Mutating a minibinder against phosphoribosylglycinamide formyltransferase

The target, a phosphoribosylglycinamide formyltransferase from Actinomycetota, had this sequence: MRIGVLASGSGTLLEAILADGIPVEVVITDRPCRAVEVAESAGVEAVVVARDSFGADFDRDGYTDRVVAELRARDVELVVMAGFGTVMPKAAAEFPGRLLNTHPALLPSFKGWHAVREALAARVKVTGCTVHIATEVMDEGPILSQEAVVVEPDDTEDSLHERIKEVERRIYPATIRRFIEGTLP

The 68-residue binder began as: MSELEKLLTKEMNKFIEEKDGVPTEEEVKEFYKEQRKKVADTYDKKEVQKILDKIHEINYYFFYYSKH

Backbone model:
Amino acid sequence: MRIGVLASGSGTLLEAILADGIPVEVVITDRPCRAVEVAESAGVEAVVVARDSFGADFDRDGYTDRVVAELRARDVELVVMAGFGTVMPKAAAEFPGRLLNTHPALLPSFKGWHAVREALAARVKVTGCTVHIATEVMDEGPILSQEAVVVEPDDTEDSLHERIKEVERRIYPATIRRFIEGTLP
Amino acid sequence: MSELEKLLTKEMNKFIEEKDGVPTEEEVKEFYKEQRKKVADTYDKKEVQKILDKIHEINYYFFYYSKH
Repeated sequence: MRIGVLASGSGTLLEAILADGIPVEVVITDRPCRAVEVAESAGVEAVVVARDSFGADFDRDGYTDRVVAELRARDVELVVMAGFGTVMPKAAAEFPGRLLNTHPALLPSFKGWHAVREALAARVKVTGCTVHIATEVMDEGPILSQEAVVVEPDDTEDSLHERIKEVERRIYPATIRRFIEGTLP
Repeated sequence: MSELEKLLTKEMNKFIEEKDGVPTEEEVKEFYKEQRKKVADTYDKKEVQKILDKIHEINYYFFYYSKH
């Protein structure tokens, strides 16, 4: 299965995916970033698809078409979102059942951009990490795996998020592998 | 787009370019503060805040992954 990974930052989740031995055909980023270096160091092609605007005139659908075109040009069959900084709901329709995403909460709880902050504000005792198949509706779709994370009394948004990312780096590669193998429960 | 949206869009694009696409959280907060101050004499505060909120939502994950 030909896999494309979307990343935007430090590339630590991409590193975890590559270290697991998952074959990656291409890494696409929305900016020059460390994830480009991570991909290239692993012998994987990196493609930067830069945004044309960061203002109110941003053409999200046009941007999404450019990313999808790069994926299709390389015959990508499975798209793995690994910390991508540009929201592309339309991409899920282009890869139906074949766009994977992770969210730093136990979906369906705490959908949206501020999931870790909202969990802390709600004073939940347990949150977690969710791996799911993305649809055009943000933070919905079939759940593939989840793991709980206990909220500590002195957690900040940063400390809790980092502990969630530790789980993410472990369960996301494992879930991708099981998805490819057809062994998810 | 309104004239205010065009102005704030231009300023955001310039800001991102000046930061090589990697602004800090503090730099983003200061940018918004400066834009509100800059346009306060010409434009309604509520309208300015509405547009800046829209621009921030468009870019939330982009700024998030500048840090991470």

The site was mostly loops, around target residues 8–10, 30–32, 50–58, 83–87 and 113–114, with a helix bearing Asp158, His161 and Lys165 alongside. The binder met it with its first and third helices. All structures and rankings were computed, not measured. Each trial was compared with the best design so far, the reference. Throughout, the mutated residues belong to the binder and the partners they touched belong to the target.

The first trial put phenylalanine in place of Ile55, which lay against the target's Gly55. The ranking hardly moved, and the reference stayed. The ring rested on the same glycine, apparently offering little that isoleucine had not.

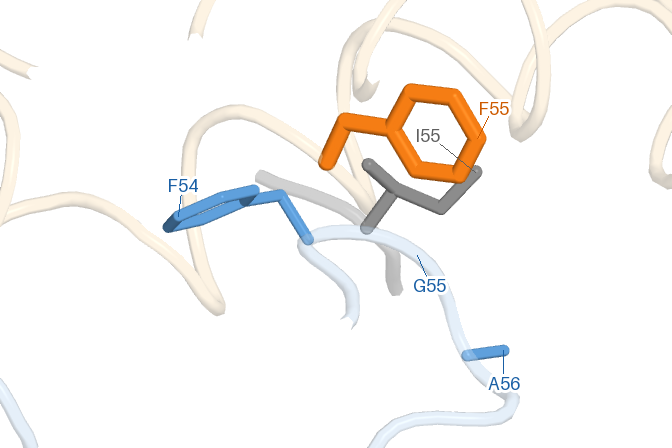
Phenylalanine in place of Ile55 near target Phe54, Gly55 and Ala56, with the old side chain gray, the new one orange and the target blue. Dashes in these pictures mark polar contacts in a single prediction; only those that persist from model to model count as bonds in the text.

The second trial put arginine in place of Lys54, leucine in place of Ile55, phenylalanine in place of Tyr60 and asparagine in place of Tyr64. Lys54 had grazed the target's Ala56 and Ile55 had touched Gly55, while Tyr60 had hydrogen-bonded to Trp113 and His114, and Tyr64 to His161. This design ranked far worse. Phe60 still packed but had no hydroxyl to bond with, Asn64 and Arg54 found no steady partner, and Leu55 made only faint contact. The lost tyrosine interactions were plausible causes, though neither was tested alone.

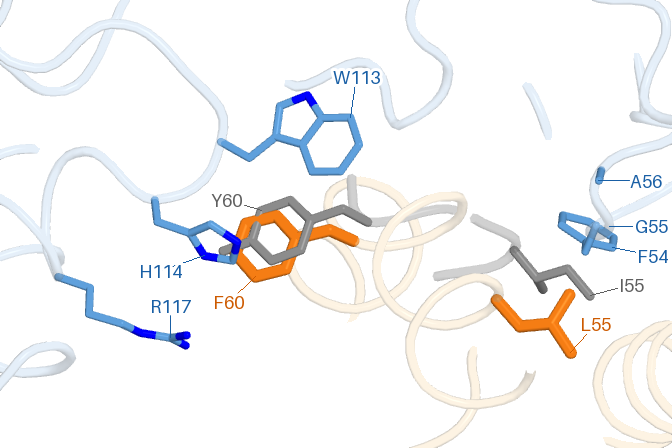
Phenylalanine in place of Tyr60 and leucine in place of Ile55, with target Phe54, Gly55, Trp113 and His114.

Next came asparagine in place of His68, the terminal residue, whose backbone hydrogen-bonded to the target's Ser10. It ranked worse. Asn68 held no steady contact, suggesting that the chain end had slipped its anchor.

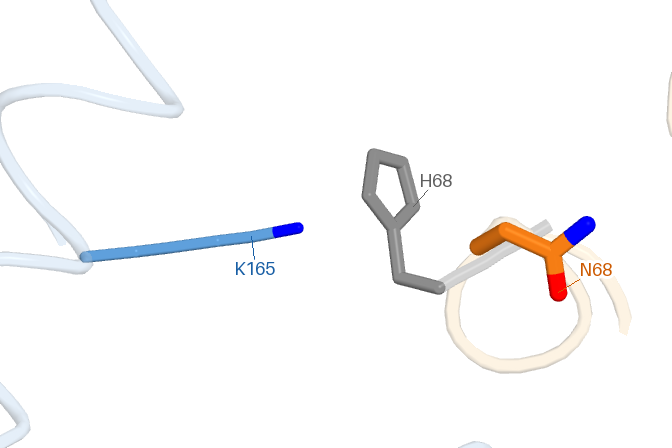
Asparagine in place of His68, with target Lys165.

Trial four put leucine in place of Ile58, which packed against the target's Phe58. The design ranked better and became the reference. Leu58 lay on the target's Gly55 and Ala56 instead, and binder residues 21 and 22 reached Arg31. Moving the side chain's branch point outward may have let the helix settle more comfortably against the loop.

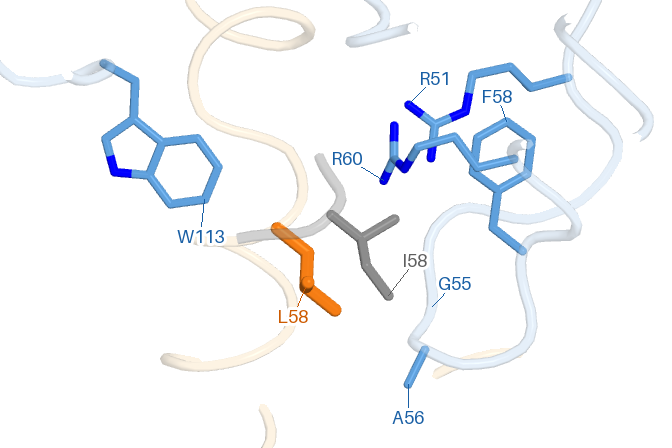
Leucine in place of Ile58, with target Gly55, Ala56 and Phe58.

Trial five put glycine in place of Asp20, phenylalanine in place of Gly21 and serine in place of Val22. In this binder loop, Asp20 had brushed the target's Arg31 and Pro32, Gly21 had bonded to Arg31 through its backbone, and Val22 had touched Arg31 and Cys33. The result ranked better, and all three mutations were carried forward. Phe21 kept the backbone bond and spread over the target's Arg31, Pro32 and Phe54, while its neighbors made only light contact. Covering that largely nonpolar patch probably helped, although no trial isolated the ring.

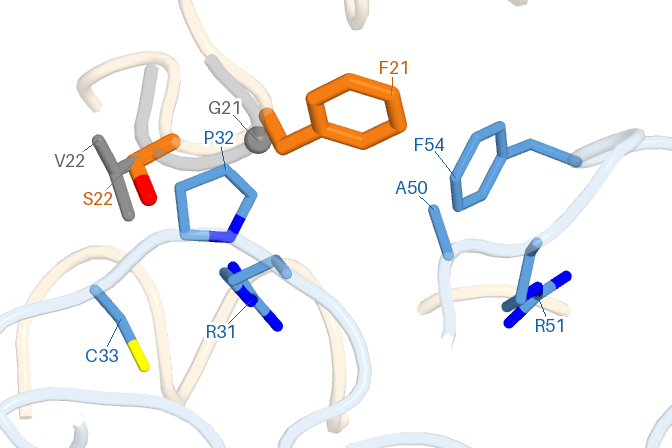
Phenylalanine in place of Gly21 and serine in place of Val22, with target Arg31, Pro32, Cys33 and Phe54.

In trial six, glutamine went in place of Ser66, a hydrogen-bond partner of the target's Arg31. A worse ranking followed. Gln66 kept that bond, but the binder's Phe21 lost its own bond to Arg31, and Tyr65 left the target's Ser8. The longer side chain may have disturbed its surroundings.

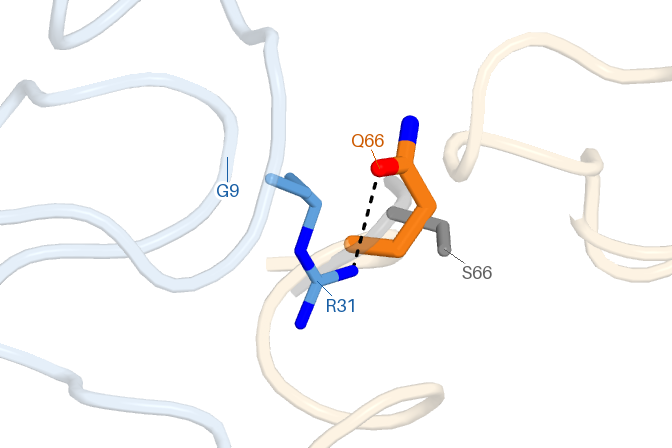
Glutamine in place of Ser66, with target Gly9 and Arg31.

Trial seven put glutamate in place of Asp41, which sat on the second helix without a steady target contact. It ranked about the same and was not kept. Glu41 likewise stayed clear of the target and carried the same charge.

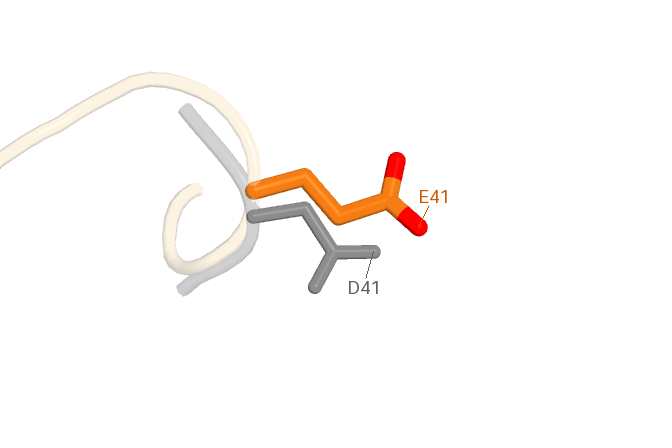
Glutamate in place of Asp41, with no target residue close enough to draw.

Trial eight put phenylalanine in place of Gly20, glutamine in place of Phe21, tyrosine in place of Leu58 and isoleucine in place of Tyr60. Gly20 had grazed the target's Pro32, Phe21 had covered Arg31, Pro32 and Phe54, Leu58 had touched Ala56, and Tyr60 had lain on Trp113 and His114. The combination ranked far worse. Gln21 no longer reached Phe54, and Ile60 lost His114. Tyr58 still met the loop and Phe20 added little, so the missing rings at 21 and 60 were the likelier causes.

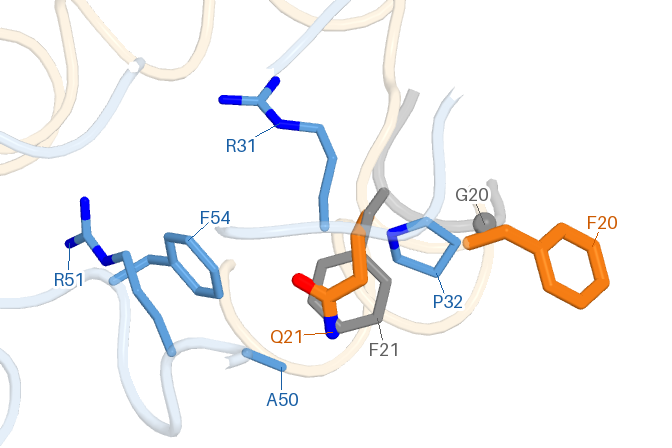
Glutamine in place of Phe21 and phenylalanine in place of Gly20, with target Arg31, Pro32 and Phe54.

Trial nine put serine in place of Thr9, aspartate in place of Gly20, proline in place of Lys45 and valine in place of Leu58. Thr9 had touched the target's Gly55, Gly20 had skimmed Pro32, Leu58 had rested on Ala56, and Lys45 had no steady partner. The ranking was essentially unchanged, so the reference stood. Ser9 added a bond to the backbone of the target's Ala56, Val58 met Arg51 and Phe58, and Asp20 and Pro45 stayed clear. Gains and losses may have balanced.

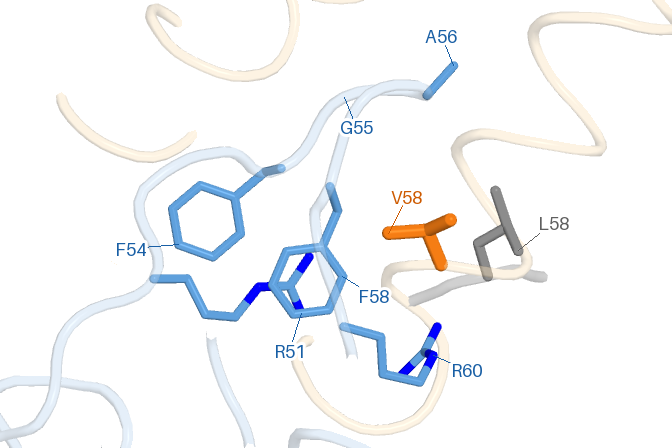
Valine in place of Leu58, with target Arg51, Ala56 and Phe58.

Trial ten put phenylalanine in place of both Met12 and Ile55, glutamate in place of Asp41 and asparagine in place of His68. Met12 and Ile55 had only brushed the target's Phe54, Asp41 had no steady partner, and His68 had held Ser10. Together they ranked better, making a new reference. Phe12 packed against the target's Phe54 and Phe55 against Gly55, with Glu41 still out of contact. This time Asn68 kept the Ser10 bonds and also bonded to Lys165. Tried singly on earlier references, the mutations at 41 and 55 had been neutral and the one at 68 had ranked worse, so the gain may have come from Phe12 or from the combination.

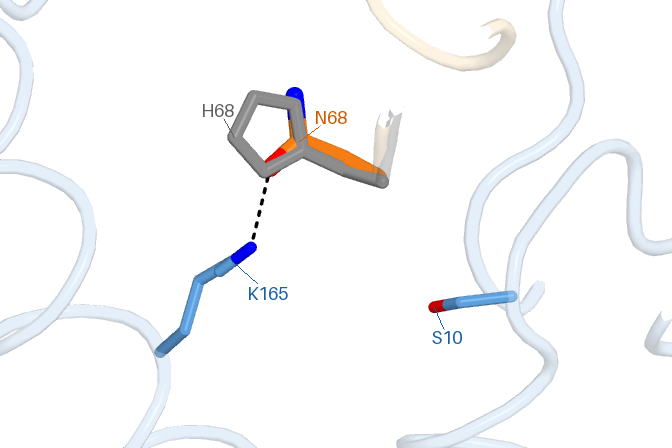
Asparagine in place of His68, with target Ser10 and Lys165.

The eleventh trial put asparagine in place of Lys67, which formed a salt bridge with the target's Asp158. It ranked level with the reference and was set aside. The bridge vanished with nothing replacing it, so it probably contributed little, as is common for charge pairs exposed to water.

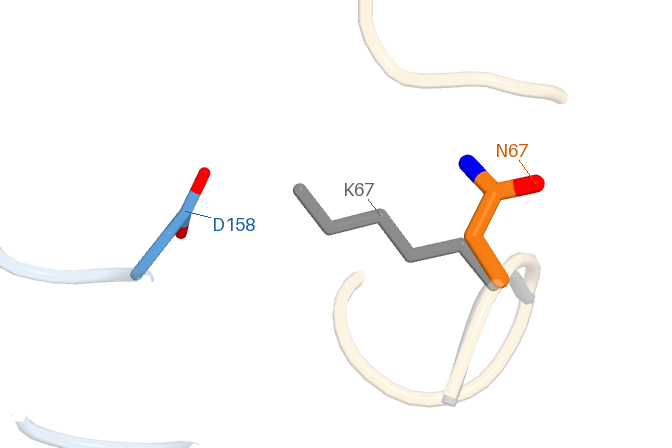
Asparagine in place of Lys67, with target Asp158.

Trial twelve put alanine in place of Phe21, leucine in place of Tyr61 and aspartate in place of Tyr64. Phe21 had covered the target's Arg31, Pro32, Ala50 and Phe54, Tyr61 had leaned on Trp113, and Tyr64 had bonded to His161 and Lys165. This ranked far worse. The binder could not be placed reliably, leaving no contacts to interpret. Removing these rings together presumably cost too much packing.

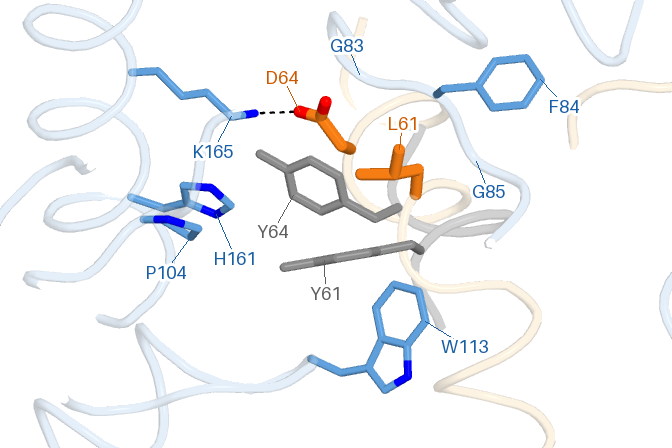
Leucine in place of Tyr61 and aspartate in place of Tyr64, with target Phe84, Trp113, His161 and Lys165.

Trial thirteen put asparagine in place of Ser22, glutamine in place of Glu57 and methionine in place of Phe62. Ser22 had grazed the target's Arg31 and Pro32, Glu57 had bonded to His114, and Phe62 had nestled among Asp30, Arg31, Arg51 and Phe54. The design ranked worse, although Asn22 gained bonds to Arg31 and Pro32. Gln57 traded its His114 bond for contact with Trp113, and Met62 kept its backbone bonds but lost Asp30 and Arg51. Either loss could have outweighed the gains.

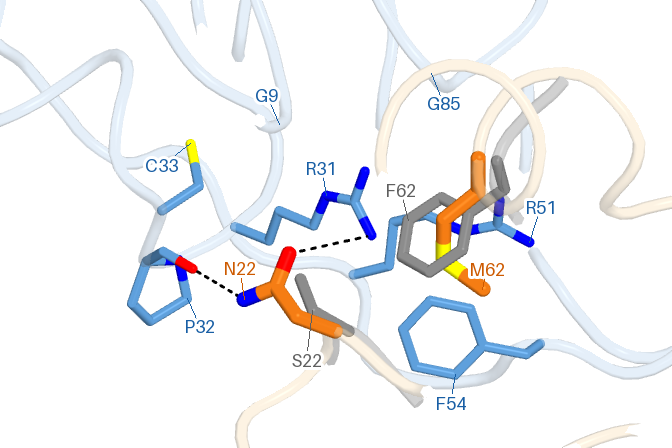
Methionine in place of Phe62 and asparagine in place of Ser22, with target Arg31, Pro32, Arg51 and Phe54.

Trial fourteen put tyrosine in place of Ile16, asparagine in place of Phe55, threonine in place of Tyr64 and glutamate in place of Ser66. The old residues had touched the target's Phe54, Gly55, His161 with Lys165, and, faintly, Arg31, respectively. The ranking was far worse, and the modelled placement was too uncertain to explain why. Notably, every design that gave up Tyr64 had fallen far, though always with other mutations present.

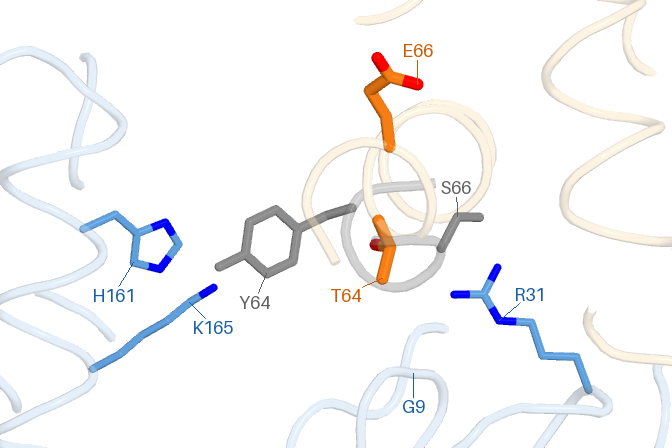
Threonine in place of Tyr64 and glutamate in place of Ser66, with target Arg31, His161 and Lys165.

Trial fifteen put isoleucine in place of Phe12, lysine in place of Ile16, tryptophan in place of Phe21 and arginine in place of Tyr65. The first three had surrounded the target's Phe54, while Tyr65 had lain on Ser8 and the loop from Gly83 to Gly85. The variant ranked far worse. Ile12 and Lys16 still reached Phe54, but Trp21 did not. Arg65 found no steady partner, and the binder's Tyr64 came away from His161. A flexible, charged side chain may have been a poor substitute for a flat ring on that loop.

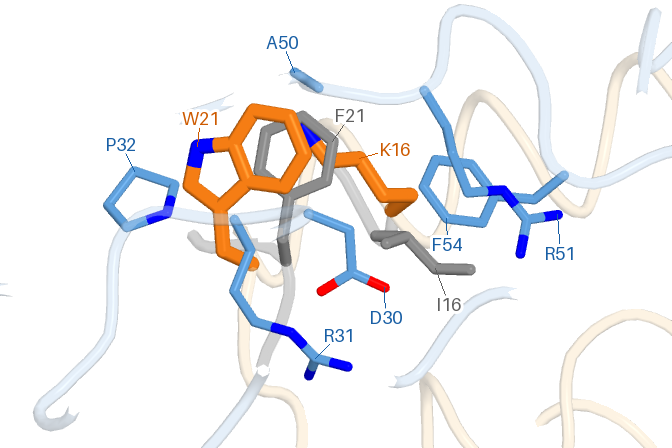
Tryptophan in place of Phe21 and lysine in place of Ile16, with target Arg31, Pro32, Ala50 and Phe54.

Trial sixteen put aspartate in place of Glu5, glutamine in place of Phe21 and isoleucine in place of Tyr65. Glu5 had skimmed the target's Ala56, and the two rings had covered the patches around Pro32 and Phe84. This design ranked far worse. Asp5 lost contact, Gln21 only grazed its patch, and Ile65 kept Ser8 and Gly83 but missed Phe84 and Gly85. The binder's Asn68 also lost a bond to Ser10. Reduced aromatic coverage again seemed the likeliest explanation.

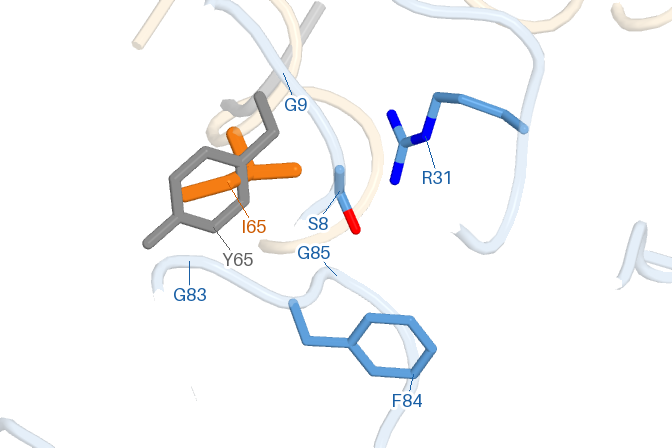
Isoleucine in place of Tyr65, with target Ser8, Gly83, Phe84 and Gly85.

The best design overall came from trial ten and included the mutations of trials four and five. It ranked far better than the start, with a confidently predicted interface, and its sequence was: MSELEKLLTKEFNKFIEEKGFSPTEEEVKEFYKEQRKKVAETYDKKEVQKILDKFHELNYYFFYYSKN

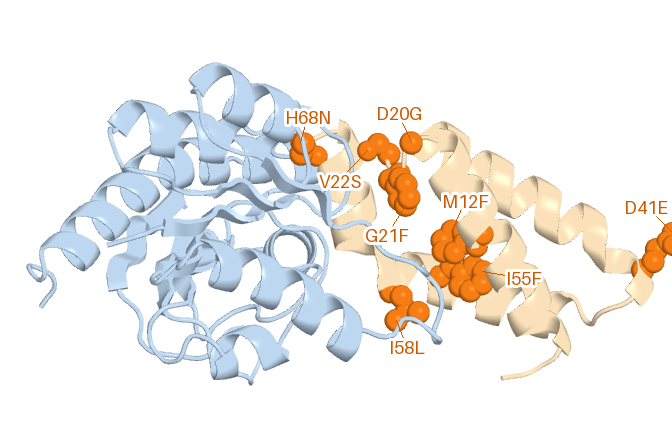
The final complex, with the target pale blue, the binder pale orange and side chains that differ from the start as orange spheres.

The predictions favored a binder that covered this target's loops with aromatic rings. The binder's Phe12, Ile16, Phe21 and Phe62 gathered around the target's Phe54, with the latter two also lying on Arg31, and leucine at 58 suited the neighboring Ala56. Tyrosines at 60 and 61 met Trp113, Tyr64 packed on and bonded to His161, and Tyr65 covered the loop around Phe84. Polar anchors came from the binder's Asn13 and Asn59 on the loop from Arg51 to Phe54, neither of them varied, from Glu57 on His114, and from the terminal backbone on Ser10.

The predictions argued against giving up the rings at 21, 60, 62, 64 and 65, though that evidence came from grouped mutations, and against glutamine in place of the small serine at 66. They were largely indifferent to the acid chosen at 41 and to the salt bridge at 67, and they favored asparagine at 68 only in a combination where it kept hold of the target's Ser10.